The starting design was a nanobody of 121 residues directed at an SH3 domain-containing protein from Agathobaculum desmolans. Residues are numbered sequentially along each chain, without antibody numbering conventions.

Target sequence: MIQHYYPPAPPLTATVDTDGGAVPLRRTPDISAPVTAHAADGEALTVLNRSAGWLHVCSCGRDGYIPTDFIVLNY

Starting nanobody: QVQLQESGGGLVQAGGSLRLSCAASGRYAKNLDMGWYRQAPGKERELVATITRGGIINYADSVRGRFTIARDNAKNTVYLQMNSLNPEDTAVYYCNAIRHVGGGLLELVYWGQGTQVTVSS

Co-folded model of the target and the binder:
Amino acid sequence: MIQHYYPPAPPLTATVDTDGGAVPLRRTPDISAPVTAHAADGEALTVLNRSAGWLHVCSCGRDGYIPTDFIVLNY
Amino acid sequence: QVQLQESGGGLVQAGGSLRLSCAASGRYAKNLDMGWYRQAPGKERELVATITRGGIINYADSVRGRFTIARDNAKNTVYLQMNSLNPEDTAVYYCNAIRHVGGGLLELVYWGQGTQVTVSS
């Protein structure tokens, strides 16, 4: 049986889509959670995980949760 | 959309005063939480003073008693009166605004380009 190597799929990314406003990244997927960073309009984020209404994302060595209201997934 | 424009920075002698202004414009320029942050070379941006859309004010300990934040809702403008300035206050001062969306549950954050304040000894 011959099996070809399949390169890993590129990570799923998302783009922040707002009117120019930055979006807080939060420590947990909760609007009351501490803000750990901000994502700028147009910023590309790597999607780490999904939790109802939120994405766990990272960019530039920082991570946090962002509401899906502000993002467009890049399939 | 919210745009922020700072003004009023410059060079001042120690012990002097400056007044910064930040005008908000654009479709959503009303009912913002607004404030001032500063960043000195080689340091992280730090909070200076904030005023919520409901008028609640907060100051960093390092400026309390010397700086006063105020707003003019008719002009969508926030002011920072800076008195008794010292060289440690030298920084780029950034206007900041927070817009509440999604019935107040979600936030969008806006920054101005910054205005330089330099305090000479």

The structures and binding outcomes are all predictions, with no affinity measurements behind them.

The nanobody met the target mainly through CDR3. Its Val109 formed a backbone hydrogen bond with the target's Ala22, a strand residue, and rested against Pro24 and His38. Leu106, Leu108 and Val101 gathered around the target's Phe70, while Leu105 reached Ile31. Glu107 lay against the target's Pro24 and formed a salt bridge with Arg26. The target's Asp19, in a loop, received a salt bridge from Arg99 and hydrogen bonds from Tyr110 and the backbone of Gln1.

Each new design was made from, and compared with, the best so far, called the reference. Replacements were always in the nanobody.

## Design 1

K30S in CDR1 and R53T in CDR2 removed positive side chains with no lasting hold on the target. L105G removed the CDR3 leucine that touched the target's Ile31. Together they were predicted to help binding, and this design became the reference. Ser30 and Thr53 made no stable contacts, and Gly105 only grazed Ile31. Glycine may have eased the turn of the loop, but the contacts did not explain the gain.

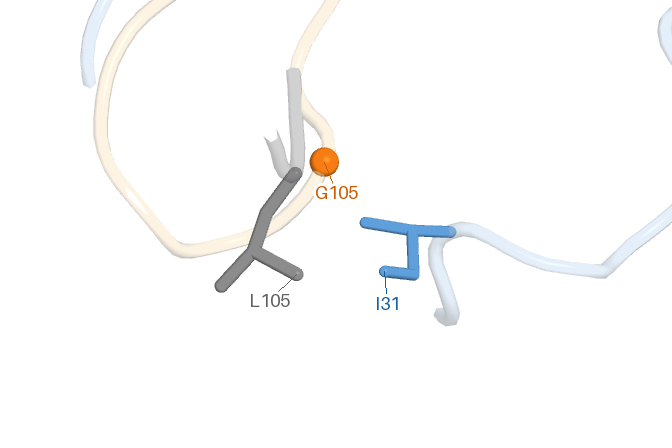
L105G beside the target's Ile31, with the old side chain gray, the new residue orange and target residues blue. Each close-up shows one of several predicted models, with close polar atoms joined by dashes; the description keeps to bonds found in a majority of the models.

## Design 2

G104Y enlarged a residue that brushed the target's Ile31, and L106T shortened one that lay against Pro67, Asp69 and Phe70. In predicted binding, this was a large step backward from the reference. The nanobody could not be placed reliably. The smaller, more polar threonine may have covered the proline and phenylalanine rings poorly, though the tyrosine could also have contributed.

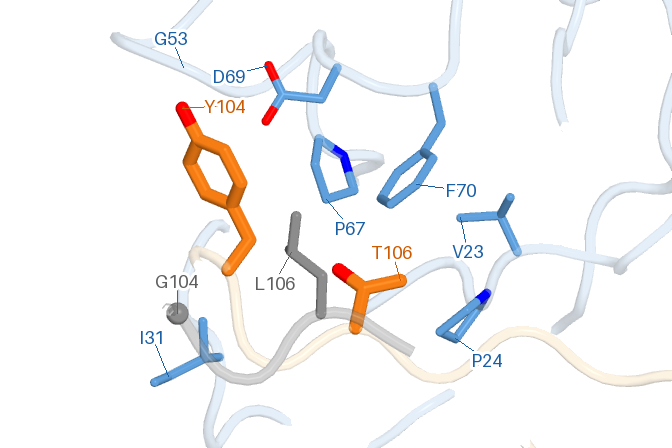
L106T and G104Y near the target's Ile31, Pro67, Asp69 and Phe70.

## Design 3

Y28F, L108K and Y110H came together. Tyr28 had grazed the target's Asp19, Leu108 had covered Thr18, Gly21 and Phe70, and Tyr110 had hydrogen-bonded to Asp19 while lying along Gly20 and Gly21. The computed result was a large loss, with no dependable binding arrangement. Lysine probably brought charge into a largely nonpolar site, and histidine may have been too short to stand in for tyrosine.

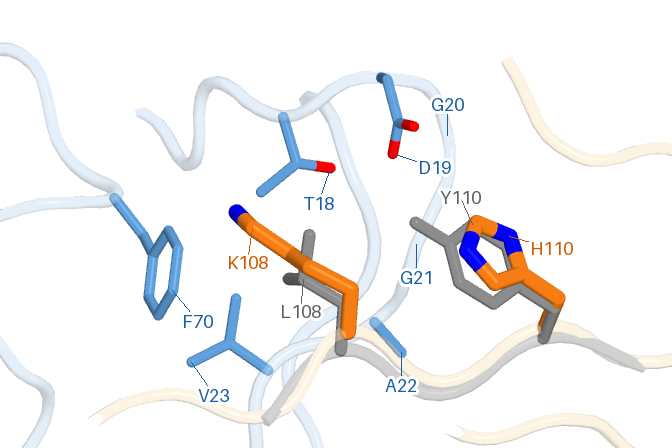
L108K and Y110H, laid onto the reference pose, near target residues Thr18 to Val23 and Phe70.

## Design 4

Y28H changed the tyrosine at the edge of the target's Asp19, R99T removed the arginine paired with that aspartate, and V109I enlarged the valine touching Ala22, Pro24 and His38. The combination hurt predicted binding. Ile109 kept the valine's contacts and also leaned on Ala22, but neither His28 nor Thr99 engaged the target. The missing salt bridge was the likeliest cause.

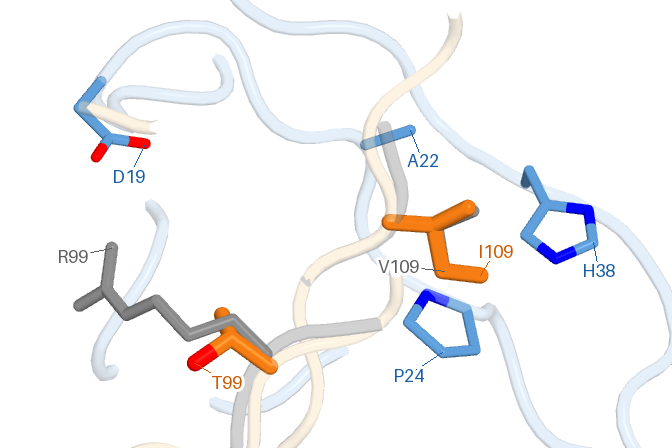
V109I and R99T with the target's Asp19, Ala22, Pro24 and His38.

## Design 5

G104Y was now tested alone, replacing the glycine that skimmed the target's Ile31. Modelled binding fell below that of the reference. Tyrosine made no more contact than glycine had, so the loop apparently carried a bulky ring for no return. The milder loss than in design 2 suggested that L106T had added damage there.

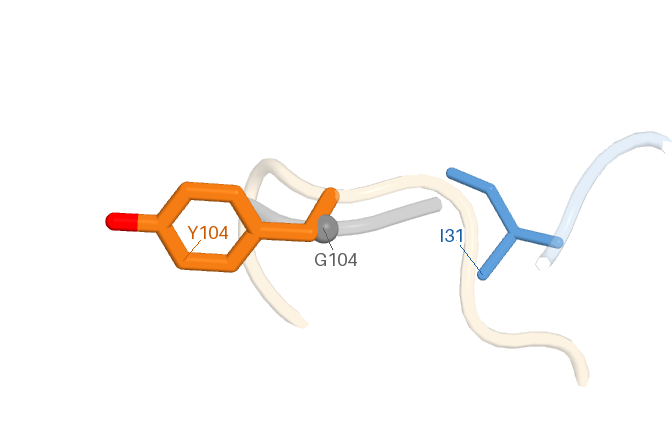
G104Y beside the target's Ile31.

## Design 6

L106F, L108I and Y110W changed the leucines flanking the target's Phe70 and the tyrosine bonded to Asp19. The prediction was a large loss, and the position of the nanobody became uncertain. All the new side chains were hydrophobic, which suggested that size and branching also mattered somewhere in this group.

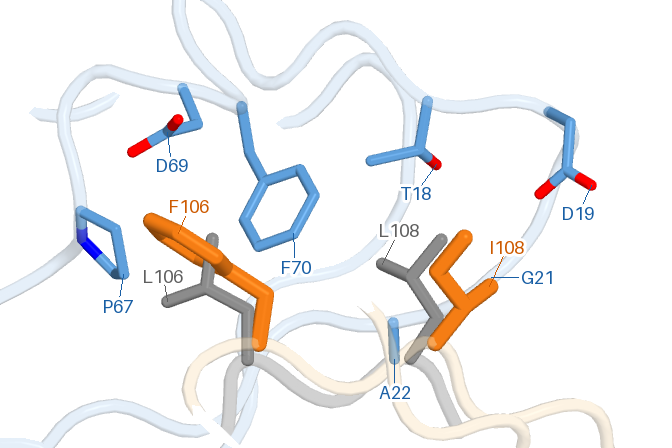
L106F and L108I, laid onto the reference pose, near the target's Thr18, Gly21, Pro67, Asp69 and Phe70.

## Design 7

G104R put a long, positive side chain on the glycine near the target's Ile31, while E107Y replaced the glutamate paired with Arg26. The pair helped computed binding and was carried forward. Arg104 formed a salt bridge with the target's Asp69, and Tyr107 lay against Pro24. Leu106 now reached Ile31 and Leu108 reached Val23, although Val109 left Pro24. Aromatic rings sit well on proline, so either new interaction could have outweighed the lost Arg26 bridge.

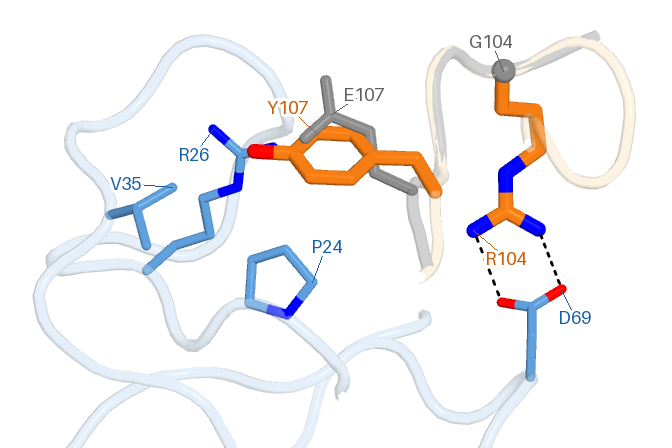
E107Y and G104R with the target's Pro24, Arg26, Val35 and Asp69.

## Design 8

R104F replaced the arginine paired with the target's Asp69, G105L restored the leucine near Ile31, and Y107F removed the hydroxyl from the ring on Pro24. Predicted binding fell far behind the reference, and no trustworthy complex emerged. Neighboring bulky residues at 104 and 105 may have hindered the turn, in keeping with designs 1 and 5.

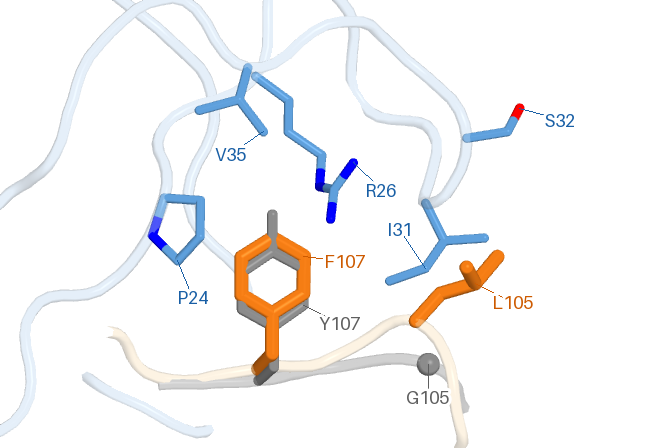
Y107F and G105L near the target's Pro24, Arg26, Ile31, Ser32 and Val35.

## Design 9

L106K alone replaced the leucine touching the target's Ile31, Pro67, Asp69 and Phe70. The modelled outcome was a large loss. Lys106 stayed against Pro67 and formed a salt bridge with Asp69, but left Ile31 and Phe70. Arg104 lost its own bridge to Asp69, and Val109 slipped off His38. An ion pair appeared to be a poor exchange for nonpolar contact here.

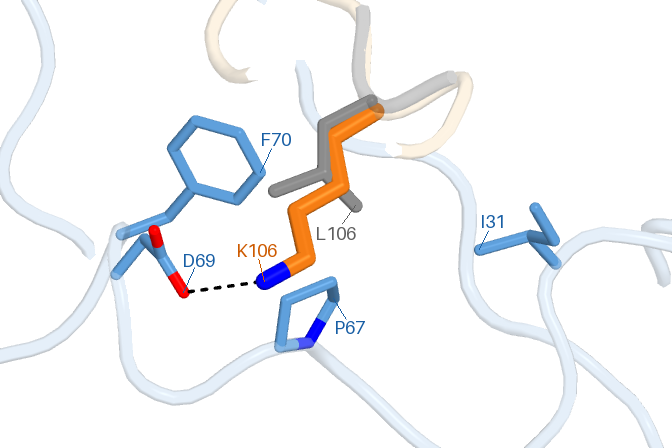
L106K among the target's Ile31, Pro67, Asp69 and Phe70.

## Design 10

L106N made the same leucine polar, L108V shortened the residue over the target's Thr18, Gly21, Val23 and Phe70, and Y110W enlarged the ring beside Asp19. These replacements were predicted to hurt binding. Val108 kept its partners, but Asn106 retained only Pro67, and Trp110 bonded to the backbone of Asp19. New hydrogen bonds ran from Gly105 to Arg26 and from Tyr107 to His38. They probably did not make up for the reduced cover at 106 and the loss of the Arg99 and Arg104 salt bridges.

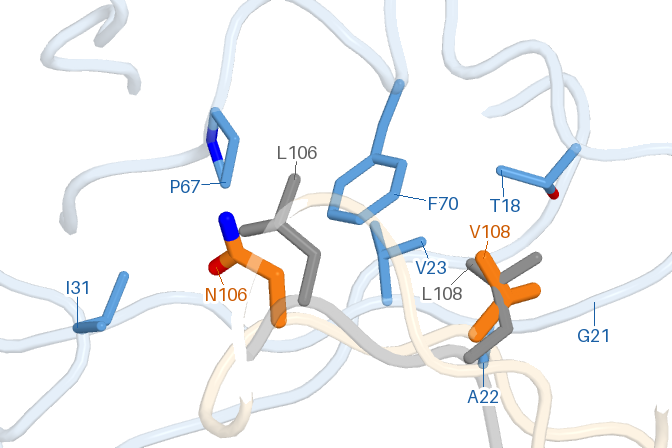
L108V and L106N with the target's Thr18, Gly21, Val23, Ile31, Pro67 and Phe70.

## Design 11

N31D added a negative charge in CDR1, where the nanobody's Asn31 had no regular target partner. In predicted binding it improved on the reference and took its place. The aspartate had no partner either, so the contacts gave no explanation. An indirect effect on loop shape or overall charge was possible.

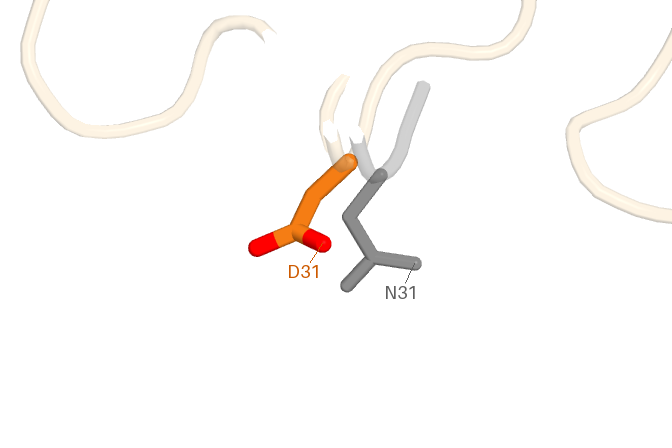
N31D in the nanobody, with no target residue close enough to be drawn.

## Design 12

L106K was tried on the new reference, where the leucine still touched the target's Ile31, Pro67, Asp69 and Phe70. The computed result was again a large loss. This time lysine missed only Ile31, and the Gly105 backbone bonded to Arg26. Lys106 again paired with Asp69 as Arg104 let go. Even with most contacts preserved, a charged side chain seemed ill suited to this patch.

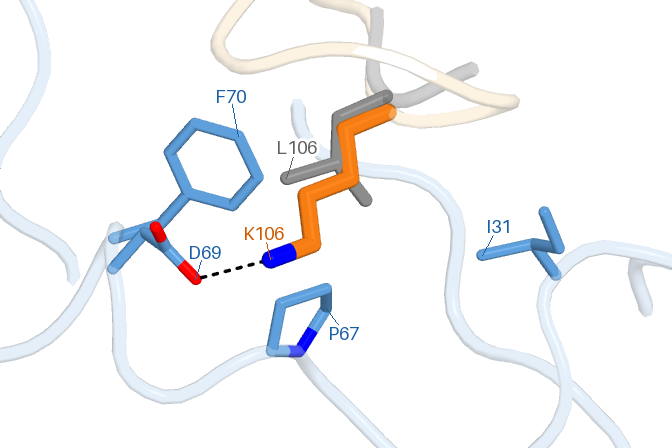
L106K beside the target's Ile31, Pro67, Asp69 and Phe70.

## Design 13

Y107F and Y110F removed the hydroxyls from the rings on the target's Pro24 and Asp19, and V109E made the valine against His38 acidic. Together they severely hurt predicted binding. Both rings stayed in place, but Phe110 could not hydrogen-bond to Asp19. Glu109 kept the backbone bond to Ala22 and hydrogen-bonded to His38 instead of making nonpolar contact. The missing Tyr110 hydroxyl and the cost of drawing glutamate out of water were both plausible causes.

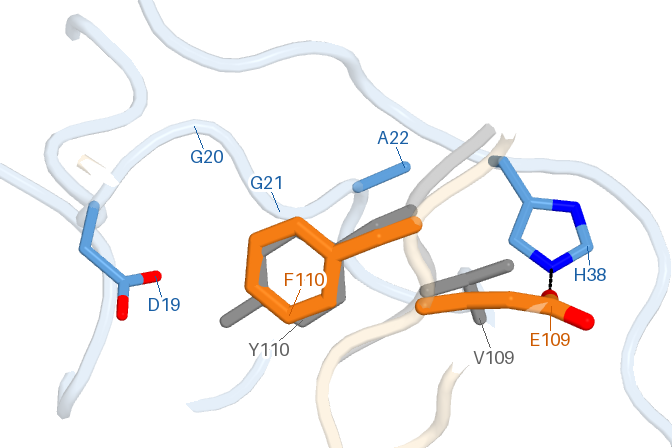
Y110F and V109E with target residues Asp19 to Ala22 and His38.

## Design 14

R104G removed the arginine paired with the target's Asp69. In modelled binding this was neither a gain nor a loss, and the reference was kept. Gly104 merely brushed Ile31. The salt bridge was apparently worth little, perhaps because water competed for both charges. This pointed to E107Y as the more likely source of the gain in design 7.

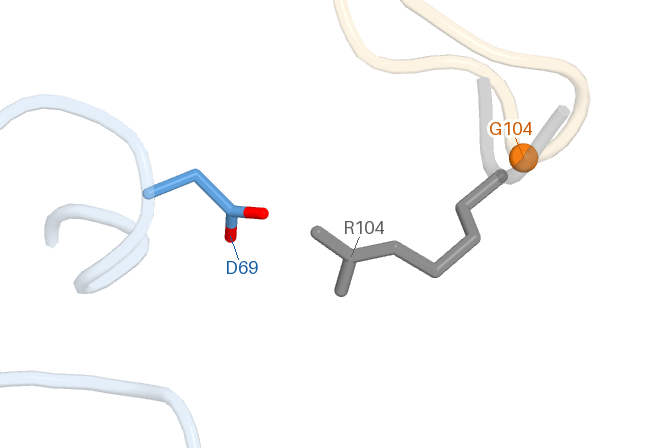
R104G beside the target's Asp69.

## Design 15

R104K kept the positive charge near the target's Asp69. L108A cut back the leucine over Thr18, Gly21, Val23 and Phe70, and Y110T removed the ring along Asp19, Gly20 and Gly21. The predicted effect was a large loss, with no credible placement on the target. Since Arg104 had seemed dispensable, the smaller side chains at 108 and 110 were the main suspects.

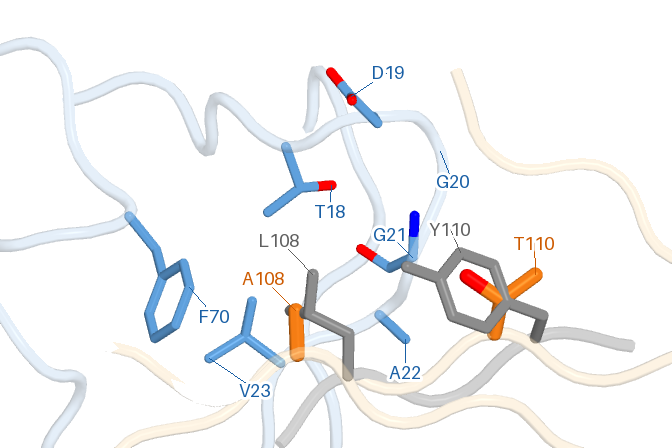
L108A and Y110T near target residues Thr18 to Val23 and Phe70.

## Design 16

L106V shortened the leucine between the target's Ile31 and Phe70, V109P replaced the valine bonded to Ala22, and Y110L replaced the tyrosine bonded to Asp19. Computed binding suffered greatly, and the geometry of the complex was left in doubt. Proline has no backbone NH and leucine no hydroxyl, so both hydrogen bonds may have been lost along with some cover at 106.

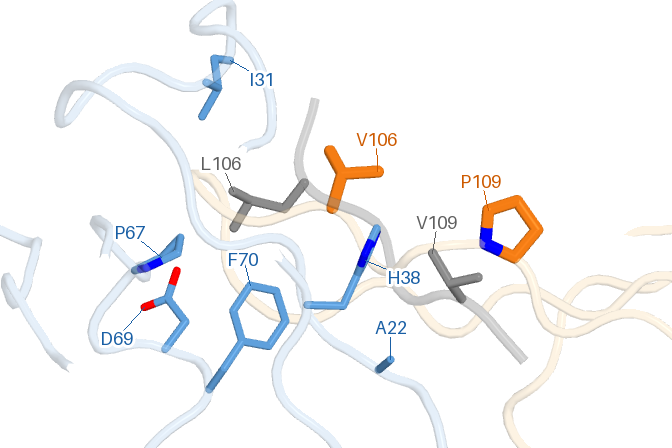
L106V and V109P near the target's Ala22, Ile31, His38, Pro67, Asp69 and Phe70.

## Design 17

Y28D replaced the tyrosine grazing the target's Asp19, G103D replaced a glycine with no lasting contact, and R104G again removed the partner of Asp69. In predicted binding this was an improvement, and it became the reference. Neither new aspartate engaged the target, and Gly104 only skimmed Ile31, but the nanobody's Arg27 now formed a salt bridge with Asp19. R104G alone had been neutral, so one or both aspartates probably helped, perhaps by repositioning Arg27.

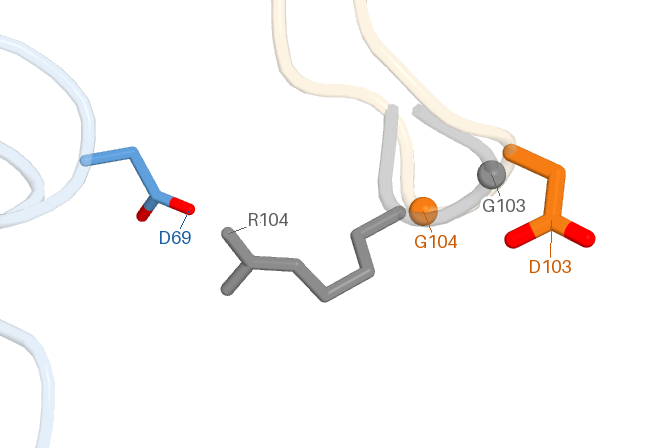
R104G and G103D near the target's Asp69.

## Design 18

R99H replaced an arginine paired with the target's Asp19, while L106Y and L108M changed the leucines on either side of Phe70. The modelled result was a large loss, and the nanobody found no well-defined position. Histidine, short and mostly uncharged, was unlikely to sustain the salt bridge, and the other new side chains may have fitted less closely than leucine.

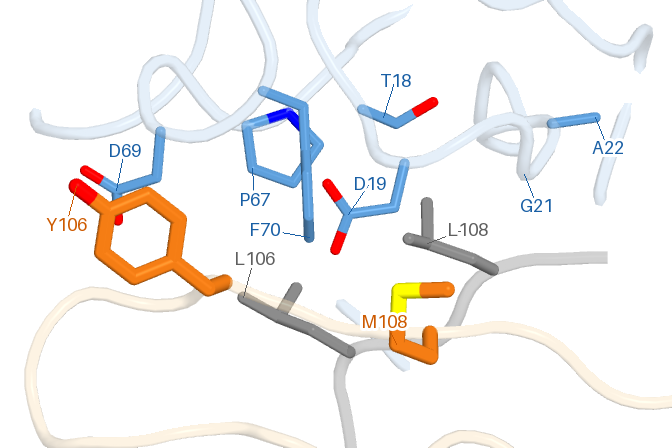
L108M and L106Y near the target's Thr18, Gly21, Pro67, Asp69 and Phe70.

## Design 19

R99K and Y110F made conservative changes to the arginine and tyrosine bonded to the target's Asp19. They were predicted to hurt binding greatly. Lys99 made no sustained contact, Phe110 touched only Gly20 and Gly21, and Arg27 also lost its bridge to Asp19. The polar contacts around this aspartate seemed to depend on one another, and a positive charge and a bare ring did not preserve them.

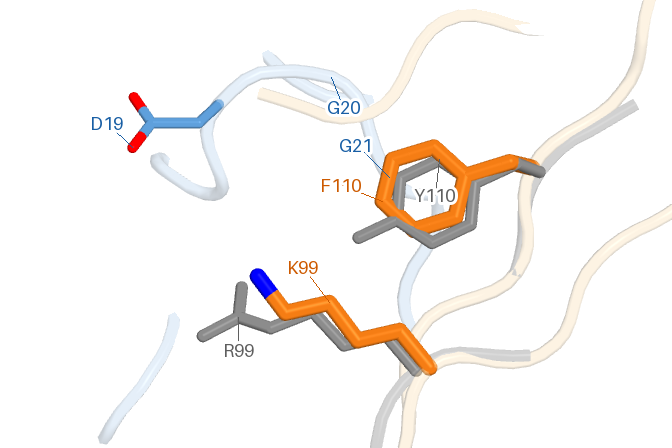
Y110F and R99K with the target's Asp19, Gly20 and Gly21.

## The final design and what the target favored

Design 17 was the best overall, with far better predicted binding than the start and a confidently modelled interface. It carried Y28D, K30S, N31D, R53T, G103D, L105G and E107Y, with position 104 back at glycine.

Final nanobody: QVQLQESGGGLVQAGGSLRLSCAASGRDASDLDMGWYRQAPGKERELVATITTGGIINYADSVRGRFTIARDNAKNTVYLQMNSLNPEDTAVYYCNAIRHVGDGGLYLVYWGQGTQVTVSS

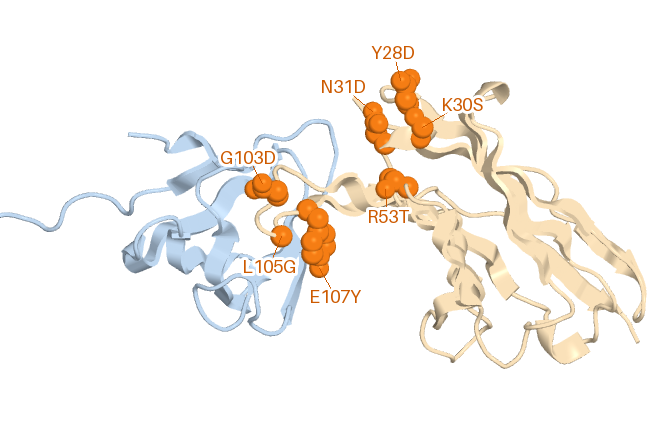
The whole final complex, with the target pale blue, the nanobody pale orange and the side chains that differ from the start as orange spheres.

The predictions favored keeping the start's central contacts and adjusting their surroundings. The target's Asp19 was best served by Arg99 and the hydroxyl of Tyr110, joined by Arg27 and the nanobody's N terminus. Val109 supplied a backbone bond to Ala22 and a small nonpolar side chain for His38. Leu106 and Leu108, with Val101, covered the surface around Phe70, and tyrosine at 107 suited Pro24. Only at 106 was a central residue replaced on its own, so the evidence for the others rested on combined changes.

At the margins, the predictions favored glycine at 105, glycine or arginine at 104, and small polar or acidic residues at 28, 30, 31, 53 and 103, for reasons the contacts largely left open. They argued against rings at 104, proline or glutamate at 109, charged or much smaller residues at 108, and any weakening of the bonds to Asp19. Most clearly, they disfavored giving up Leu106 for a salt bridge to Asp69.